Client: What surface of the target does this antibody Fv cover?

Consultant: The target is a CHC2 zinc finger domain-containing protein. The Fv covers two short strands, the proline-containing loop between them, and neighbouring loop and helix residues. All structures and binding effects here are computed, not measured.

Client: These are the starting sequences, numbered sequentially along each chain.

Target: MVKDNNYVEQLKGMLPQYLDILGVSTKRPFKCLNPNHMDKTPSMSFDAKDGRHVHCFGCGATLDIFDLIAVNELKSPVIDGPDGKPKVEYSFSEAYNKILQVFNVDAKPILKVNINSLKMNERAN

Fv: VH: QVKLVESGGGVVQPGRSLRLSCEASGFTVSKVAMHWVRQAPGKGLEWVAVIRKDRDQKYYADSVKGRFTISRDNSKNTVFMQMDSLRAEDTAVYYCHRFTITEKGALDYWGQGTLVTVSS VL: DIQMTQSPSTLSASVGDRVTITCRASQFIYDDLAWYQQKPGKAPKLLIYKIDKLQSGVPSRFSGSGSETHFTLTISSLQPDDVATYYCQEYRGIPITFGQGTKVEIK

This is the structural model for those sequences.
């Protein structure tokens, strides 16, 4: 579950290390990592302020390490989101487990989050 | 100034059809995602459908899939919802909604809604 | 599909009270969470987007917090103008999902 996921916040901080794996410098803009955005000039940059995101000023994508793992390792699709911003569609547990493999980290895989145990009479009404 | 105006609501019997319209001004509907959201009397908000800026991307709530069709006419800057095989549970106020996140913030526009009543 | 579970269903408080409404998602929605206010006979109105970003024109007594799957809307000092029904909404994917709503009343 989410509260047992102290590793989630730690893994988000490893975005620079993953960008290194991709051959991307955090010091300069780089070509957008959204596969649906074919830019010729660099439009994406690392957010040095938060250390957790890359931002594209062309397509509007804001991606963290889980998003990038899903795109590059799981080949997850990128959709035009409900708010008009690109969104990566993936199972969070699959992306989390893939990150552990990429960084060779000994940690227990997490299961898919299930909120249905919070019983509500009026769901979807 | 941005404005959304819904029309086409009314009282119909179960199994019949209605077509809702949402006329927009102040922005171009073909450039953004447009949503239909409904609210049954005394109940909460329920998302119904979206048409994205790409022509082939239409999606529906399971409760209406196969019966409702969202579309738009760019020459009239208007979004439509064709509602077929109407049921009593489709009785609601239907809102046209734009929700877009930009670099300047969120754009949140709603029409005032149009009432659809399905009763025998 | 993502389910949004909102609590409480109804909340009664005095003017000046701190009011907290919670919303839980069945999956990670990251920061793609919004809060809406709706008064009777009116269309909903966006209060907060991206968990904690206050929409223009919304009083500063409204705030949002949370992360991942657990989110809260807080009214720091309840005012009579805040009597309304409040909805959380996720916009991570399609379909979009609203919580079932929280009706806020004055004692």
């Amino acid at each position: 579950m989410v509260k047992d996921n102290n590793y989630v916040e730690q893994l988000k901080g490893m975005l620079p290390q993953y960008l290194d794996i991709l051959g991307v410098s955090t010091k300069r803009p780089f070509k957008c990592l959204n596969p649906n955005h074919m830019d010729k000039t660099p439009s994406m940059s690392f957010d040095a302020k938060d250390g957790r995101h890359v931002h594209c000023f062309g397509c509007g994508a804001t991606l963290d390490i889980f998003d990038l793992i899903a795109v590059n390792e799981l080949k997850s699709p990128v959709i035009d989101g409900p708010d008009g911003k690109p969104k990566v569609e993936y199972s969070f547990s699959e992306a989390y487990n893939k990150i552990l493999q990429v960084f060779n980290v000994d940690a227990k895989p997490i299961l898919k989050v299930n909120i249905n145990s919070l019983k509500m009479n009026e769901r979807a009404n | 100034q941005v404005k959304l105006v819904e029309s086409g609501g009314g009282v119909v019997q179960p199994g019949r059809s209605l077509r809702l319209s949402c006329e927009a001004s102040g922005f171009t509907v073909s450039k953004v995602a447009m949503h239909w959201v409904r609210q049954a009397p005394g109940k909460g908000l329920e998302w119904v459908a979206v048409i994205r800026k790409d022509r082939d991307q239409k999606y529906y709530a399971d409760s209406v899939k196969g019966r409702f069709t969202i579309s738009r006419d760019n020459s009239k800057n208007t979004v439509f919802m064709q509602m077929d095989s109407l049921r009593a549970e489709d009785t609601a106020v239907y809102y046209c909604h734009r929700f877009t996140i930009t670099e300047k913030g969120a754009l949140d526009y709603w029409g005032q809604g149009t009432l659809v009543t399905v009763s025998s | 599909d993502i389910q949004m579970t909102q609590s409480p269903s109804t909340l009664s408080a005095s003017v000046g009270d701190r009011v907290t409404i919670t919303c839980r998602a069945s999956q990670f929605i990251y920061d793609d969470l919004a809060w809406y206010q709706q008064k009777p006979g009116k269309a909903p109105k966006l209060l907060i987007y991206k968990i904690d970003k206050l929409q223009s024109g919304v009083p500063s007594r409204f705030s949002g917090s949370g992360s991942e799957t657990h989110f809260t809307l807080t009214i720091s000092s309840l005012q009579p103008d805040d009597v309304a029904t409040y909805y959380c909404q996720e916009y991570r994917g399609i379909p979009i999902t609203f919580g079932q709503g929280t009706k806020v009343e004055i004692k």

Light-chain Ile94, in CDR-L3, rests against target Pro82. Explain what I94H does to binding.

Consultant: Predicted binding is about unchanged, so the replacement is not kept. Histidine still touches Pro82. As the pose shifts, heavy-chain Arg52 gains a hydrogen bond to the target's Gly81 backbone, while light-chain Arg92 loses its salt bridge with target Asp67. These changes may offset each other.

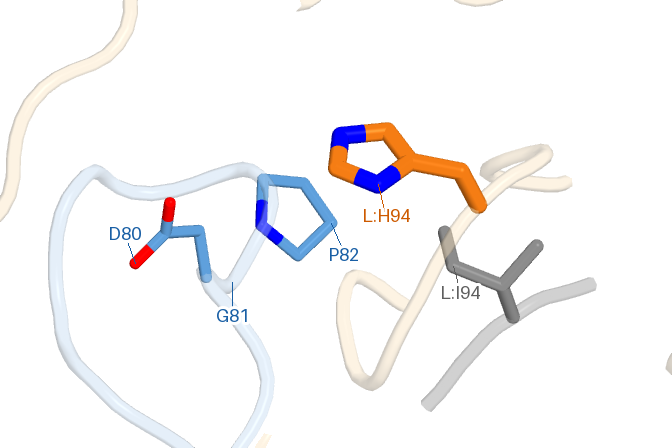
Light-chain I94H near target Asp80, Gly81 and Pro82, with the old side chain gray, the new orange and the target blue. Here and below, any dashes link polar atoms that lie close in one sampled model; the text counts only contacts that most of the models share.

Client: Besides that salt bridge, light-chain Arg92 hydrogen-bonds to the target's Val88 backbone. Does R92S make a better or a worse binder?

Consultant: A far worse one in the prediction, with no reliable placement on the target. Serine is uncharged and probably too short to reach those partners.

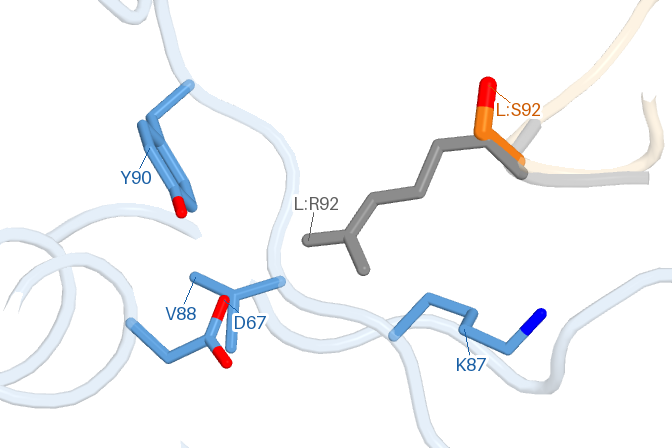
Light-chain R92S overlaid on the earlier pose, with target Asp67 and Val88.

Client: Light-chain Tyr91 lies against target Pro82 and Asp83, and its backbone hydrogen-bonds to target Lys87. Tell me whether Y91F binds better or worse than the working design.

Consultant: Far worse, as modelled, and the pose is uncertain. Only a hydroxyl is removed, and the contacts do not explain why that costs so much.

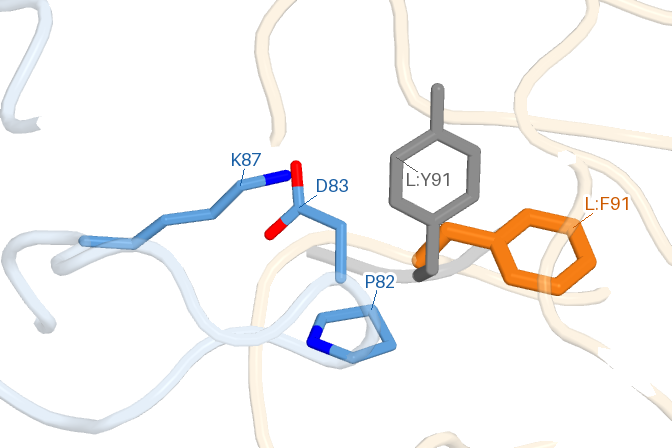
Light-chain Y91F with target Pro82, Asp83 and Lys87.

Client: Light-chain Asp32, in CDR-L1, forms a salt bridge with target Lys87 but sits near the target's negative Asp83. If we introduce D32Y, should we expect improvement?

Consultant: No, expect a large decline, with no dependable pose. Losing the charge pair and adding bulk probably outweigh any relief from repulsion.

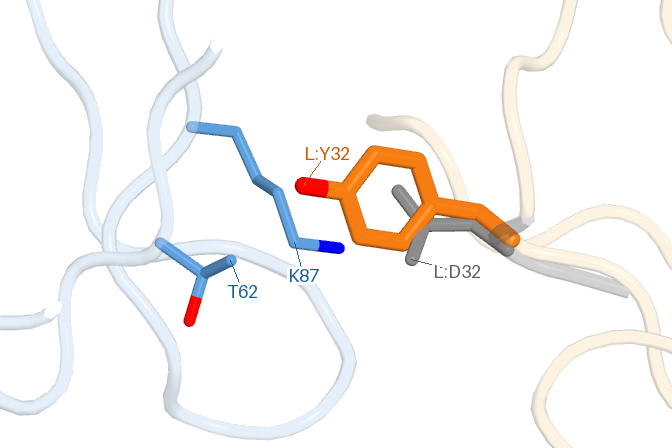
Light-chain D32Y overlaid on the earlier pose, with target Thr62 and Lys87.

Client: Returning to light-chain Tyr91 and its packing against target Pro82 and Asp83, does Y91I weaken or strengthen the association?

Consultant: It greatly weakens the predicted association, leaving the placement unclear. Since phenylalanine also fares badly, hydrophobicity seems insufficient here.

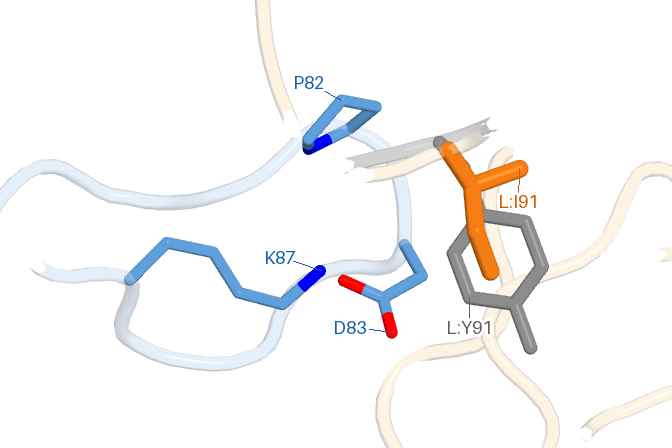
Light-chain Y91I overlaid on the earlier pose, with target Pro82, Asp83 and Lys87.

Client: Heavy-chain His35, in CDR-H1, touches target Pro82 and hydrogen-bonds to its backbone. What does H35N do to affinity?

Consultant: It sharply reduces predicted affinity, and no trustworthy pose emerges. Asparagine can hydrogen-bond but may lack the ring's reach and packing surface. The starting Fv remains the working design.

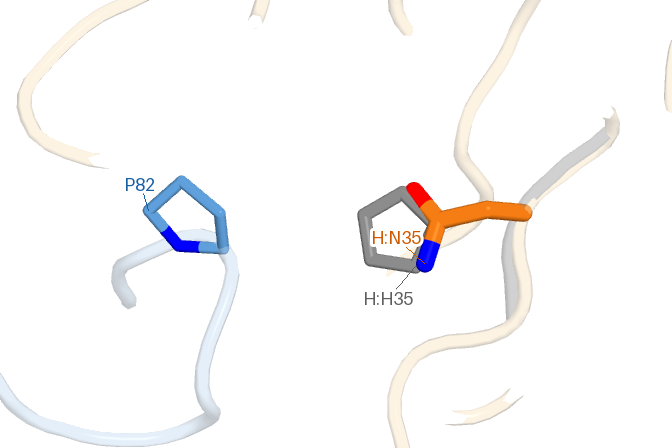
Heavy-chain H35N overlaid on the earlier pose, with target Pro82.

Client: In the light chain, Phe28 contacts target Phe92, Gly93 only grazes target Pro82, and Ile94 rests on that proline. Explain what F28Y+G93L+I94H does to binding.

Consultant: It enhances predicted binding, and this candidate becomes the working design. In a shifted pose, Tyr28 keeps the Phe92 contact and adds a hydrogen bond to target Lys12. Leu93 meets target Ile79 and Glu89, while His94 stays on Pro82. The added bond and packing plausibly help, but no single replacement can take the credit, and I94H alone is about neutral.

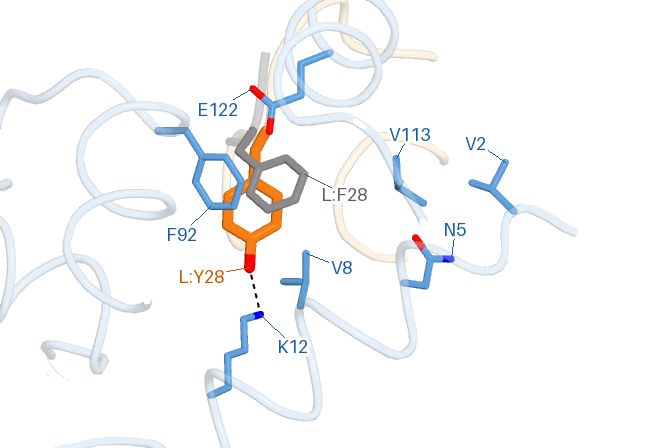
Light-chain F28Y with target residues including Lys12 and Phe92.

Client: Light-chain Asp32 still pairs with target Lys87, close to target Asp83. Does D32H give a better or a worse binder?

Consultant: A much worse predicted binder, without a credible pose. Like tyrosine, histidine puts a ring in place of the negative charge, suggesting that a small acidic side chain suits this spot.

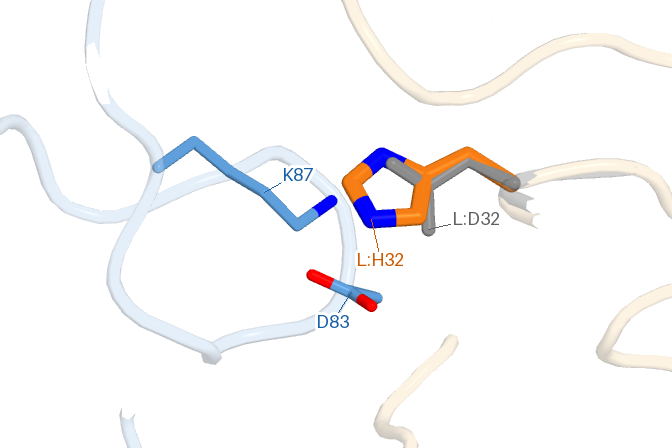
Light-chain D32H overlaid on the earlier pose, with target Asp83 and Lys87.

Client: Heavy-chain Ile101, in CDR-H3, touches target Asp83 and Lys85 and makes a backbone-to-backbone hydrogen bond with Asp83. Tell me whether I101Y binds better or worse.

Consultant: Neither; computed binding looks about equal, so isoleucine stays. Tyrosine touches and hydrogen-bonds to both residues, and heavy-chain Thr100 gains a bond to the Asp83 backbone. The original backbone pairing disappears, so this may be an even exchange.

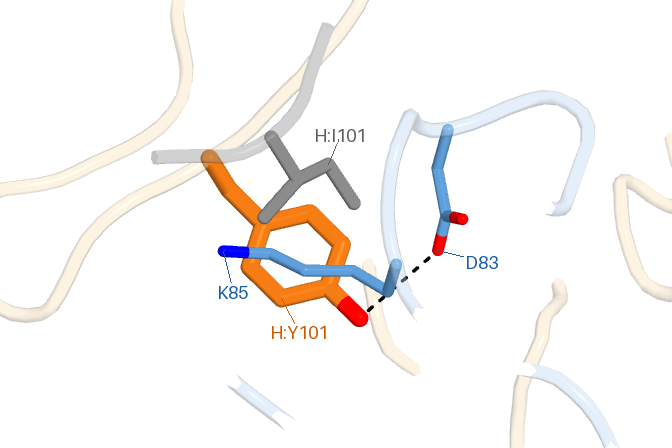
Heavy-chain I101Y with target Asp83 and Lys85.

Client: Light-chain Arg92 still engages target Asp67 and the Val88 backbone. Should we expect improvement from R92V?

Consultant: No, expect a steep decline and an unresolved pose. Hydrophobic valine fares badly just as polar serine does, which points to a need for arginine's length, charge or hydrogen bonding.

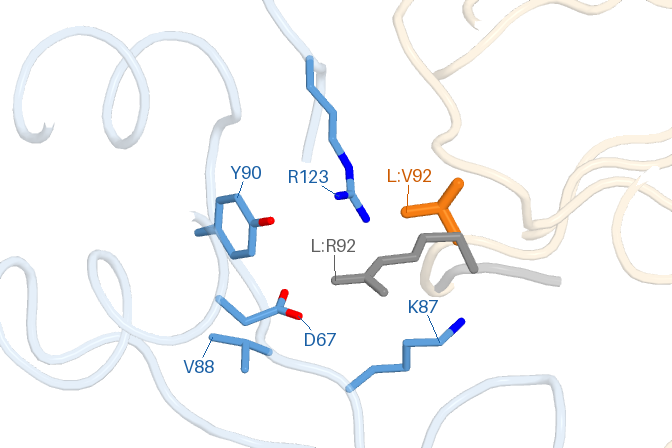
Light-chain R92V with target Asp67, Lys87 and Val88.

Client: Light-chain Leu93 sits against target Ile79 and Glu89. Does L93I weaken or strengthen the association?

Consultant: It greatly strengthens the modelled association and is carried forward. Ile93 keeps only the Glu89 contact, but the pose shifts and other light-chain residues gain hydrogen bonds: Gln27 to the target's Phe92 backbone, Tyr30 to target Asp64, and the His94 backbone to Glu89. Isoleucine branches closer to the backbone, which may shape the loop so that its neighbours seat better.

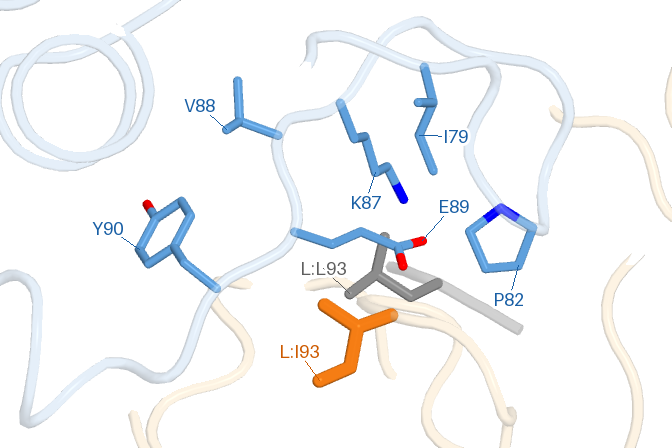
Light-chain L93I with target Ile79, Pro82 and Glu89.

Client: Light-chain Ile96, also in CDR-L3, touches target Pro82. What does I96W do to affinity?

Consultant: It raises predicted affinity and joins the working design. Tryptophan keeps the Pro82 contact. Heavy-chain Phe99 moves its packing from target Asp83 to Pro82, and heavy-chain Ile101 likewise transfers its backbone bond and now touches the proline. Heavy-chain His35 loses its hydrogen bond there. Aromatic rings pack well against proline, so a snugger enclosure may explain the gain.

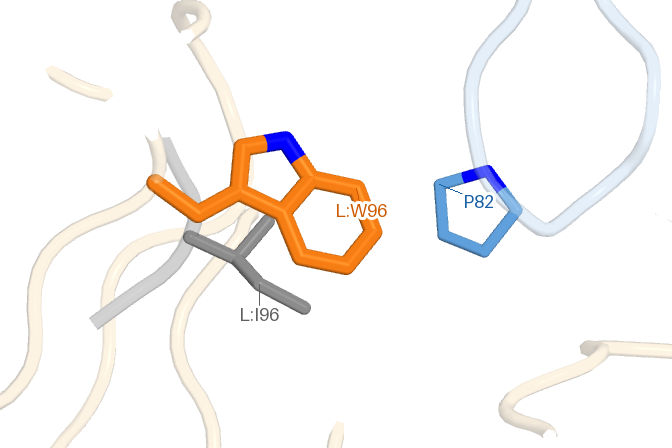
Light-chain I96W with target Pro82.

Client: Heavy-chain Arg52 touches target Ile79 and holds target Asp80 through a salt bridge and a bond to its backbone. Light-chain Tyr91 contacts target Pro82, and light-chain Arg92 engages target Asp67, Lys87 and Val88. Explain what heavy-chain R52L + light-chain Y91F+R92L does to binding.

Consultant: It severely impairs predicted binding, and the candidate has no convincing pose. Leucines cannot form either salt bridge, and Y91F is already harmful alone in the starting Fv, but the shares of the loss cannot be separated.

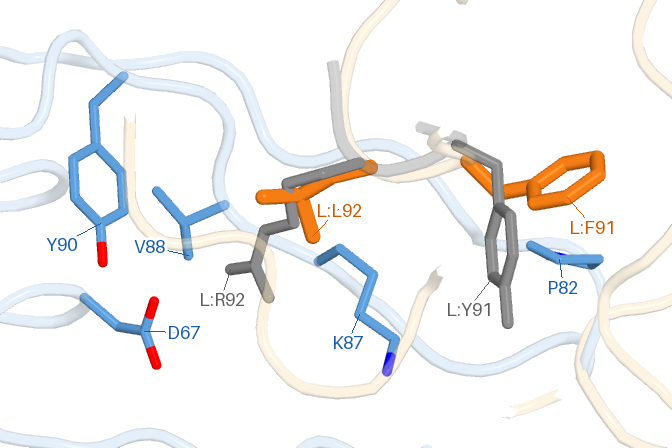
Light-chain Y91F+R92L overlaid on the earlier pose, with target Asp67, Pro82 and Val88.

Client: Heavy-chain Asp54 lies near the target's like-charged Asp80. Light-chain Tyr28 bonds to target Lys12 and touches Phe92, while light-chain His94 bonds to target Glu89. Does heavy-chain D54I + light-chain Y28F+H94L make a better or a worse binder?

Consultant: A far worse one by prediction, so it is set aside. Its placement is too uncertain to read new contacts. Losing the side-chain hydrogen bonds may outweigh the eased repulsion, though no replacement is tested alone.

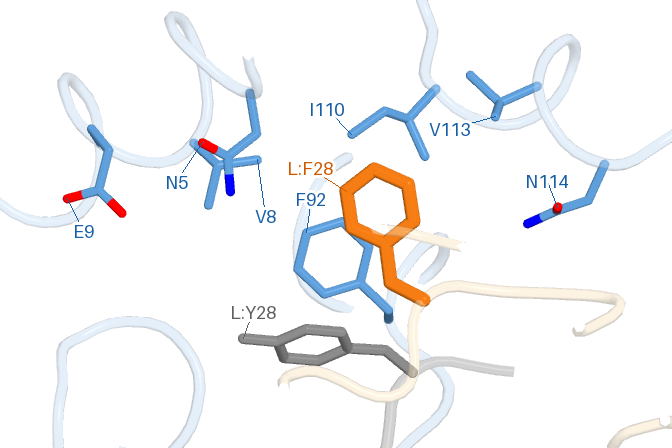
Light-chain Y28F with target Asn5, Val8, Glu9 and Phe92.

Client: Which design comes out best overall?

Consultant: The one with light-chain F28Y+G93I+I94H+I96W and an unchanged heavy chain, predicted to bind far better than the start.

Its sequence: VH: QVKLVESGGGVVQPGRSLRLSCEASGFTVSKVAMHWVRQAPGKGLEWVAVIRKDRDQKYYADSVKGRFTISRDNSKNTVFMQMDSLRAEDTAVYYCHRFTITEKGALDYWGQGTLVTVSS VL: DIQMTQSPSTLSASVGDRVTITCRASQYIYDDLAWYQQKPGKAPKLLIYKIDKLQSGVPSRFSGSGSETHFTLTISSLQPDDVATYYCQEYRIHPWTFGQGTKVEIK

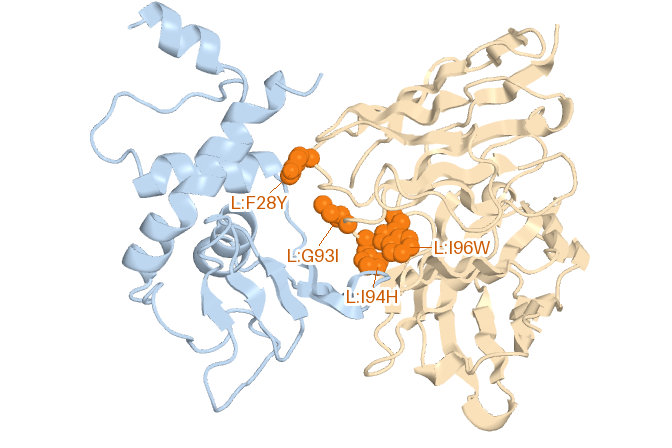
The final complex, with the target pale blue, the binder pale orange and the side chains that differ from the start as orange spheres.

Client: What does this target want from a binder?

Consultant: The predictions favor an aromatic and hydrophobic enclosure for target Pro82, built from light-chain Tyr91 and Trp96 and heavy-chain Phe99 and Ile101. They also favor arginines facing the target's aspartates: light-chain Arg92 at Asp67 and, on less direct evidence, heavy-chain Arg52 at Asp80.

Light-chain position 93 does best with isoleucine against target Glu89. Around it, the favored light chain offers hydrogen bonds to the target: Gln27 to the Tyr90 and Phe92 backbone, Tyr28 to Lys12, Tyr30 to Asp64 and Tyr90, and His94 to Glu89.

The predictions argue against short, uncharged residues at light-chain 92 and against even conservative replacement of light-chain Tyr91. In earlier working designs, they also disfavor rings in place of light-chain Asp32 and asparagine in place of heavy-chain His35.